Acyl-CoA thioesterases cleave the thioester bond that joins a fatty acyl chain to coenzyme A. The target here is YigI, a medium/long-chain member of that family from Rhodobacterales, and the site on it poses a mixed chemical problem. Its strands present an apolar surface built from Leu83, Val85, Ile113, Phe115, Met140 and Val142, but charges interrupt it: Glu86 is acidic, while Lys88, Lys108 and, in a neighboring loop, Arg111 are basic. A binder has to cover the greasy patches and also answer each charge with its opposite.

Target sequence: MTFKTHGDYATRARASFARQAMMTTLGAQIADVAPGQVRLTLPFNPDLTQQHGFMHAGAITSVLDTAAGFAAYTLMPEDAAVLTVELKSSLLRPAAGVRFHITGQVVKPGRTIIFTEATAMAEDGQGVHTEIARLSASMMVVQGRAFRG

The binder is a 92-residue helical miniprotein. Helix 1 supplies most of the contacts, and helix 2 adds more.

Starting binder sequence: NPTEMDEDEEDDFFDIVIAIKRLVANGPDSEQGEFLLKMLLPRLLQMVREHNIGDYKPLLEEVLRLVAKFAGNEEIAEIFEEFMELIKKQEQ

In the starting model, binder Asp11 and Asp15 form salt bridges with target Lys108, and binder Asp12 hydrogen-bonds to target Thr112. Binder Arg22 and Asn26 reach target Glu86. Binder Leu23, Leu36, Met39 and Leu40 cover the apolar strands. The structures are computed, and so are the verdicts on binding: no laboratory affinity measurement supports them, and they should be read as predictions.

The first mutant combines p.Phe14Asn, p.Leu23Val and p.Met39Leu, and the calculation places it level with the starting design, which remains the current lead. Binder Phe14 has no steady contact with the target, and neither does Asn14. Val23 only grazes target Val85, where Leu23 packs firmly. Leu39 keeps target Met140 but gives up Val142 and Phe147. Binder Asn26 loses its hydrogen bond to target Glu86, while binder Arg22 gains one to target Ser138. The swaps at 23 and 39 keep the side chains apolar, which may be why the losses cost so little.

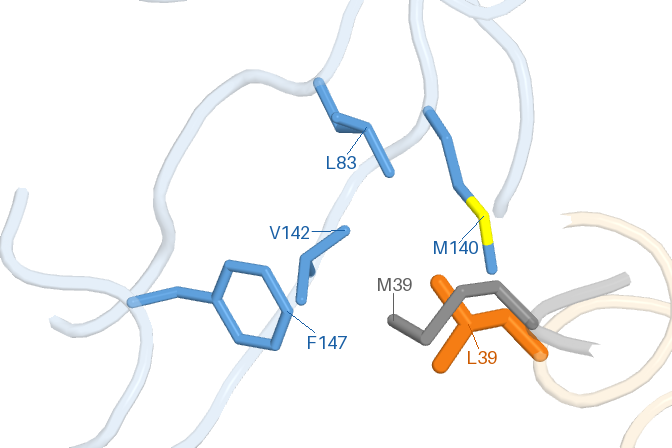
Close-up of p.Met39Leu with target Leu83, Met140, Val142 and Phe147; the old side chain is gray, the new one orange and the target's residues blue. In every panel, a dashed line is a polar contact in that particular model; only those that persist from model to model count as bonds in the text.

The next mutant carries p.Asp11Pro, p.Asp15Glu and p.Asn26Met, and it scores far below the current lead. In the lead, Asp11 and Asp15 both pair with target Lys108, Asp15 also packs against Ile113 and Phe115, and Asn26 hydrogen-bonds to Glu86. For the mutant, the prediction settles on no reliable docked arrangement, so there are no new contacts to compare. Proline is a likely contributor, since it fits poorly within a helix and carries no charge for Lys108, but the three mutations are not separated.

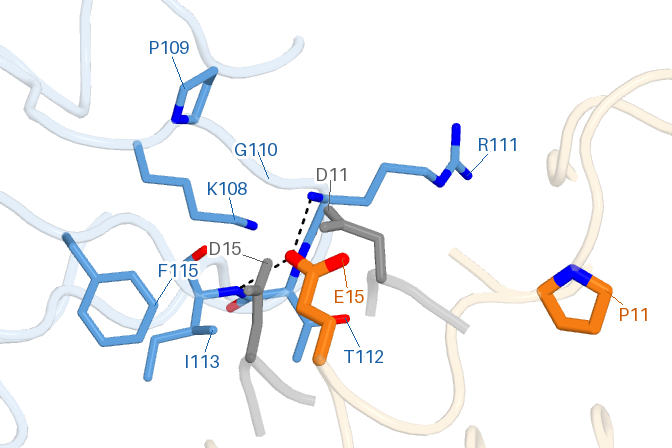
Close-up of p.Asp15Glu and p.Asp11Pro with target Lys108, Pro109, Gly110, Arg111, Thr112, Ile113 and Phe115.

With p.Asp15Gly and p.Phe35Arg, the predicted effect is plainly negative, and the lead stands. Binder Asp15 gives up its salt bridge with target Lys108, and Gly15 retains only faint contact with Ile113 and Phe115. On helix 2, Phe35 touches target Leu83 only lightly, and Arg35 does not hold even that. The probable reason lies at position 15, where glycine has neither a charge nor a side chain to offer, although the arginine may add to the cost.

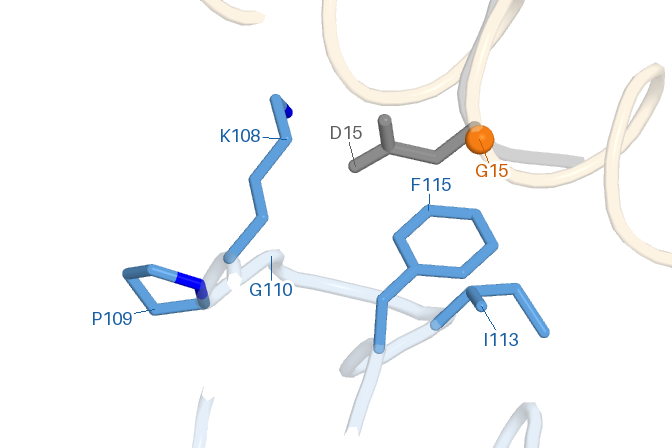
Close-up of p.Asp15Gly with target Lys108, Pro109, Gly110, Ile113 and Phe115.

The mutant with p.Glu9Gln and p.Arg22His is strongly disfavored by the calculation, so neither mutation is kept. Binder Arg22 lies across target Glu86 and Phe115. His22 stays with Glu86, and even hydrogen-bonds to it, but loses Phe115. Residue 9 is only lightly in touch with target Arg111 both before and after. Histidine is shorter than arginine and less reliably charged, which may make it a weaker partner for this acidic and aromatic pair; the loss of Glu9's negative charge near Arg111 could also count.

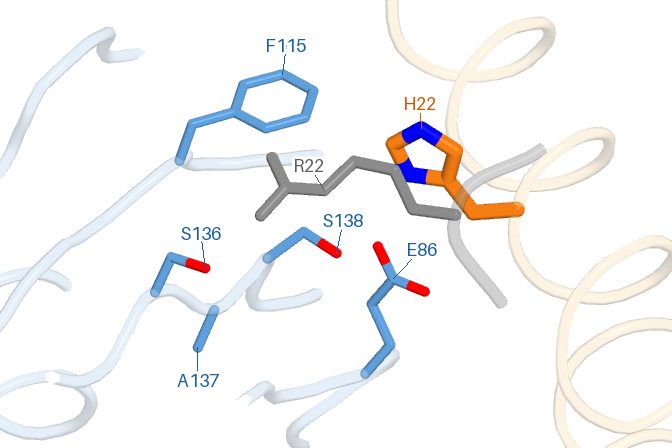
Close-up of p.Arg22His with target Glu86, Phe115, Ser136, Ala137 and Ser138.

Two helix 2 mutations come next, p.Gln32Glu and p.Leu40Val, and together they are expected to enhance affinity. This mutant becomes the current lead. Residue 32 has no steady target contact in either form. Leu40 packs on target Val85 and Met140, whereas Val40 keeps only Val85. Around it the contacts are redistributed: binder Met39 leaves Met140, and binder Arg43 now packs there. The smaller valine may make room for that exchange, though the contribution of Glu32 is not isolated.

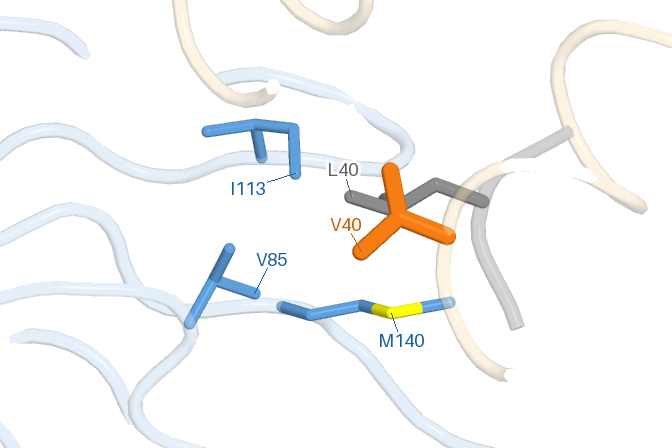
Close-up of p.Leu40Val with target Val85, Ile113 and Met140.

On this new lead, p.Met39Leu is tried again, now with p.Asn52Gly and p.Lys57Ile, and the mutant comes out behind in the prediction by a clear margin. Met39 in the lead packs on target Leu83, Val142 and Phe147; Leu39 packs on Met140 instead. Binder Arg43 also loses its packing on target Thr112. Residues 52 and 57 lie away from the interface. Leucine is apolar but less extended than methionine, so it may cover this patch less fully.

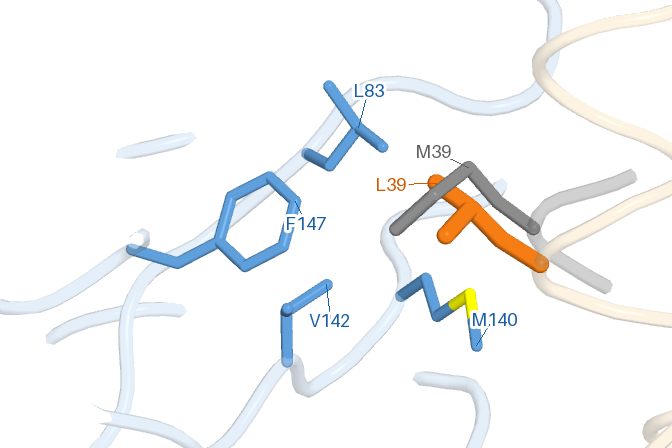
Close-up of p.Met39Leu with target Leu83, Met140, Val142 and Phe147.

The mutant bearing p.Asp8Glu and p.Pro28Leu scores below the lead, which is retained. At position 8, aspartate and glutamate alike make only slight contact with target Arg111, and both are acidic. Residue 28, in a loop of the binder, has no steady contact with either side chain. The listed contacts therefore do not explain the drop.

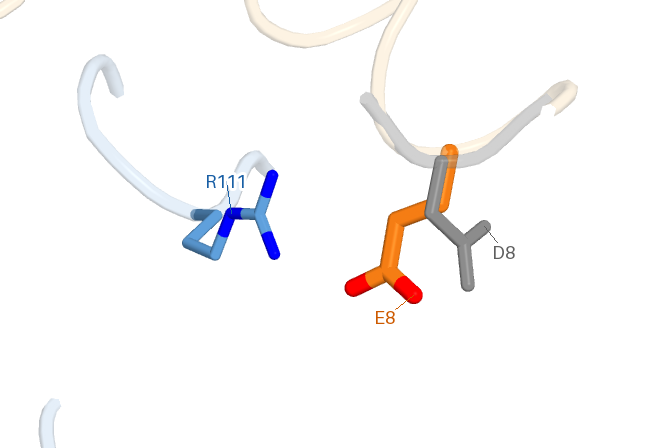
Close-up of p.Asp8Glu with target Arg111.

Three mutations follow, p.Glu9Asp, p.Leu36Ala and p.Phe80Ile, and the mutant comes out ahead in the prediction, taking over as the current lead. Binder Asp9 forms a salt bridge with target Arg111, which Glu9 only brushes. In exchange, Leu36 had packed on target Leu83 and Val85, and Ala36 keeps no more than a light touch on Val85. Residue 80 is remote from the target. The new charge pairing may more than repay the lost apolar contact, but no mutant tests it alone.

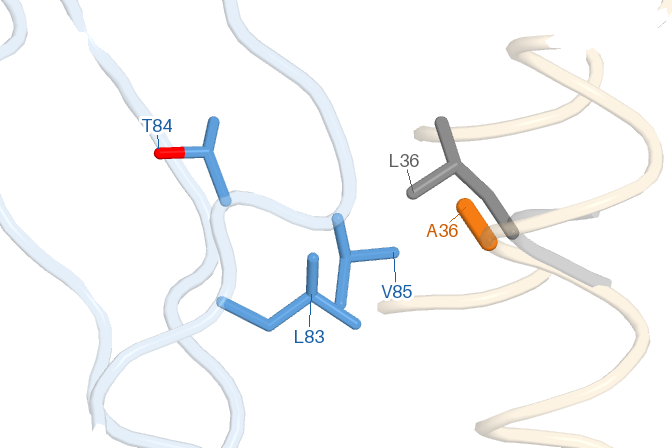
Close-up of p.Leu36Ala with target Leu83, Thr84 and Val85.

Now p.Asp8Glu returns alongside p.Gly33Asn and p.Leu37Ser, and affinity is expected to fall sharply. The lead is unchanged. The contacts at position 8 actually improve: Glu8 packs on target Arg111 and forms a salt bridge with it. Binder Met39, however, loses target Val142. Residues 33 and 37 have no steady target contact, so any harm they do would have to come through the binder itself. Replacing apolar leucine with polar serine could weaken the packing between helices, though the contacts cannot show this.

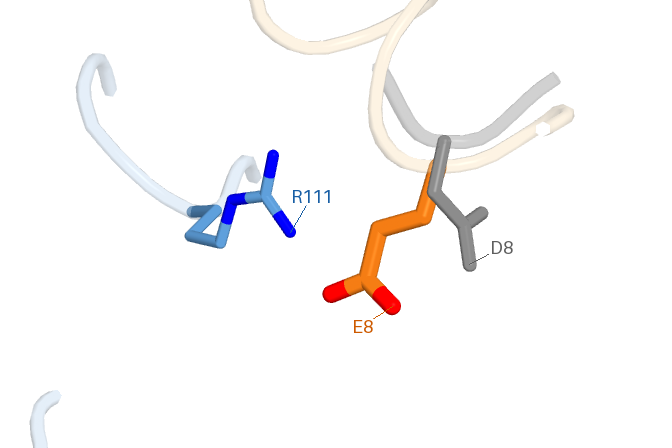
Close-up of p.Asp8Glu with target Arg111.

A related mutant joins p.Asp8Glu and p.Leu37Ser to p.Ala71Lys, and again the predicted effect is heavily negative. In the lead, Asp8 merely skims target Arg111, and residues 37 and 71 do not steadily touch the target. The mutant yields no dependable pose, leaving its contacts unknown. Ser37 is once more a plausible liability because of its polarity, but it shares this mutant with two other changes.

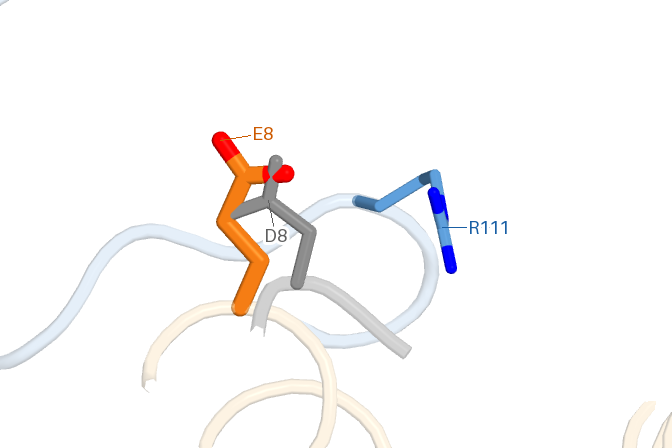
Close-up of p.Asp8Glu with target Arg111, the mutant laid onto the pose of the earlier design.

Helix 1 is altered next by p.Ile16Leu and p.Leu23His, with p.Phe35Val on helix 2. The mutant falls far behind the current lead. Leu16 keeps target Thr112 and adds Ile113, and His23 still packs on Val85 and Glu86, as Leu23 does. The faint contact of Phe35 with Leu83 disappears, as does Arg43's packing on Thr112, while the backbone of binder Asp8 gains a hydrogen bond to Arg111. Contact partners alone miss the problem; a polar ring against apolar Val85 may be part of it.

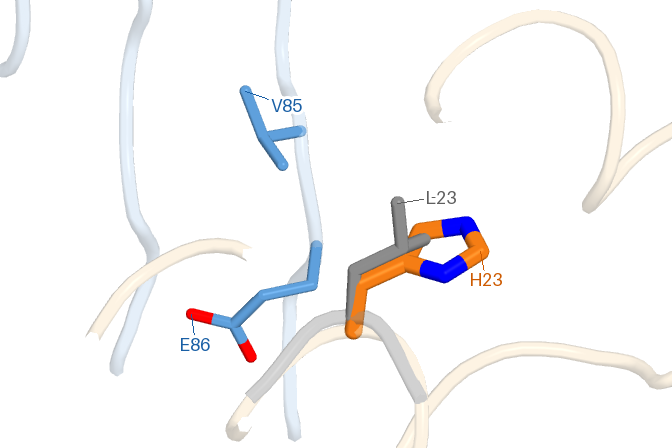
Close-up of p.Leu23His with target Val85 and Glu86.

When p.Ile16Leu is paired with p.Leu23Gln, the calculation disfavors the mutant, clearly though less severely. Leu16 again reaches both Thr112 and Ile113 of the target, and Gln23 retains Val85 and Glu86. As with histidine, the likely cost is polarity where an apolar side chain had faced Val85. Because Leu16 is present both times, it cannot be cleared of blame.

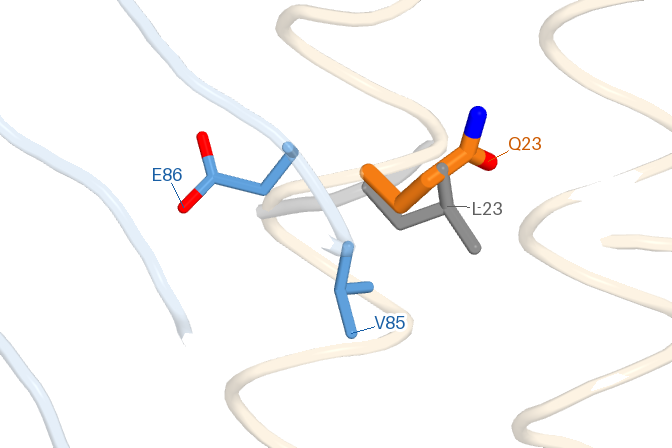
Close-up of p.Leu23Gln with target Val85 and Glu86.

The combination of p.Asp8Val, p.Ile16Tyr and p.Met39Leu is expected to reduce affinity greatly, and the lead holds. Each new side chain finds partners: Val8 packs on target Arg111, Tyr16 on Thr112 and Ile113, and Leu39 on Leu83 and Met140. Nearby, however, binder Asp12 loses its packing on Arg111 and its hydrogen bond to the backbone of Thr112, and Leu23 loses Val85. The bulkier tyrosine may disturb its neighbors, and Val8 removes a negative charge near Arg111.

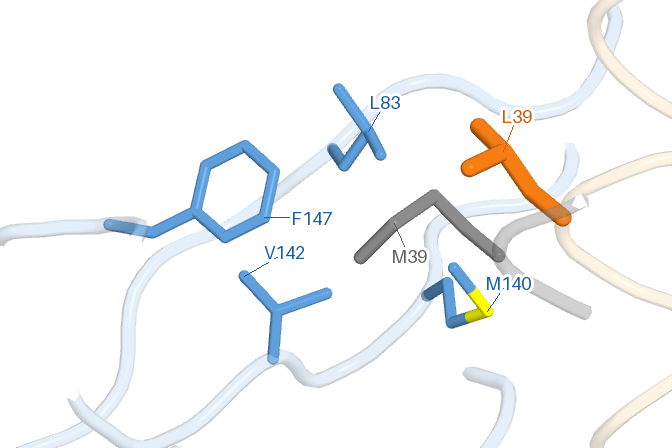
Close-up of p.Met39Leu with target Leu83, Met140, Val142 and Phe147.

For p.Asp12Lys with p.Ala19Ile, the prediction is a steep loss. Asp12 in the lead has a salt bridge with target Arg111 and hydrogen bonds to Thr112, while the small Ala19 packs on Ile113. No trustworthy pose emerges for the mutant. Lysine would set a positive charge near Arg111, so repulsion is a reasonable suspicion; the added bulk of Ile19 may matter too.

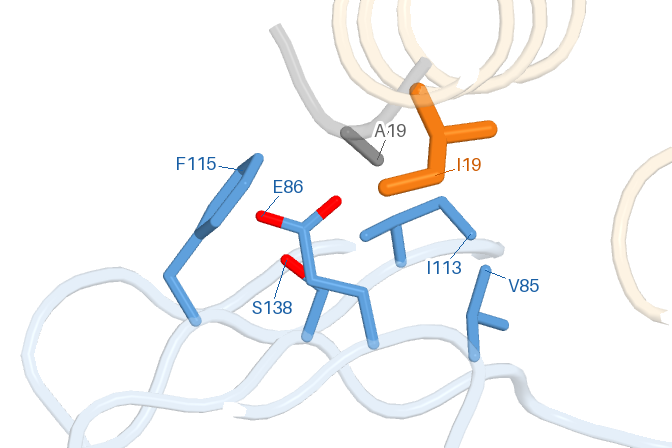
Close-up of p.Ala19Ile with target Val85, Glu86, Ile113, Phe115 and Ser138.

The last mutant brings together p.Asp12Tyr, p.Ile16Gln and p.Phe35Gln, and it ranks far below the lead. Once more the model gives no pose that can be relied on. Tyrosine cannot supply the negative charge that Asp12 offers to Arg111, and this may explain much of the loss, though Gln16 and Gln35 also replace apolar side chains with polar ones.

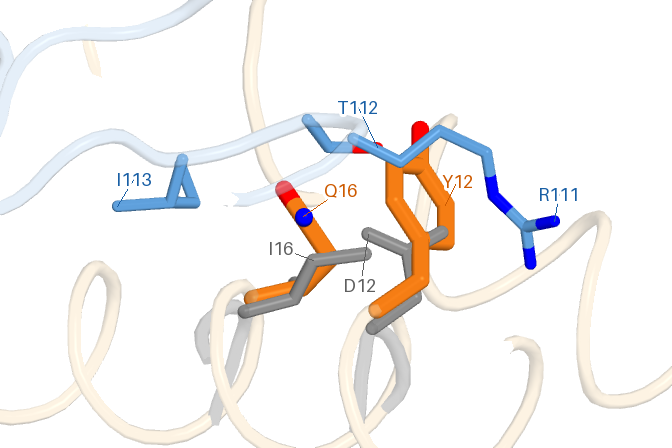
Close-up of p.Asp12Tyr and p.Ile16Gln with target Arg111, Thr112 and Ile113, the mutant laid onto the pose of the earlier design.

The overall best design is therefore the lead that carries p.Gln32Glu, p.Leu40Val, p.Glu9Asp, p.Leu36Ala and p.Phe80Ile, and it is predicted to bind better than the starting design.

Final binder sequence: NPTEMDEDDEDDFFDIVIAIKRLVANGPDSEEGEFALKMVLPRLLQMVREHNIGDYKPLLEEVLRLVAKFAGNEEIAEIIEEFMELIKKQEQ

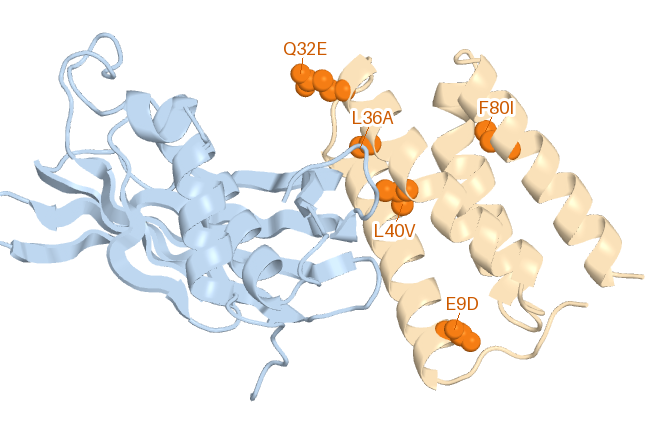
The whole final complex, with the target pale blue, the binder pale orange and the side chains that differ from the start shown as orange spheres.

What the predictions favor is an acidic face on helix 1 set against the target's basic residues. Asp9 and Asp12 answer Arg111, and Asp11 and Asp15 answer Lys108; every mutant that removes the charge at 11, 12 or 15 falls behind, always in company with other changes. Farther along, Arg22 suits Glu86 and Phe115 better than histidine appears to, and Asn26 adds a hydrogen bond to Glu86. Position 23 should stay apolar near Val85: valine is tolerated in its combination, whereas histidine and glutamine accompany losses. Isoleucine at 16 and alanine at 19 are the safe choices, since no tested replacement there comes out ahead. On helix 2, Met39 covers Leu83, Val142 and Phe147, and leucine never improves on it; Val40 and Ala36 show that smaller side chains can be accepted there, at least alongside their partner mutations. Ile18 on Phe115, and Arg43 on Thr112, Met140 and the backbone of Val141, also carry contacts, but neither is varied. The predictions advise against proline within helix 1, positive charge near Arg111 and, more tentatively, serine at position 37, which fails twice without touching the target. They also warn that gaining a contact is not the same as gaining affinity.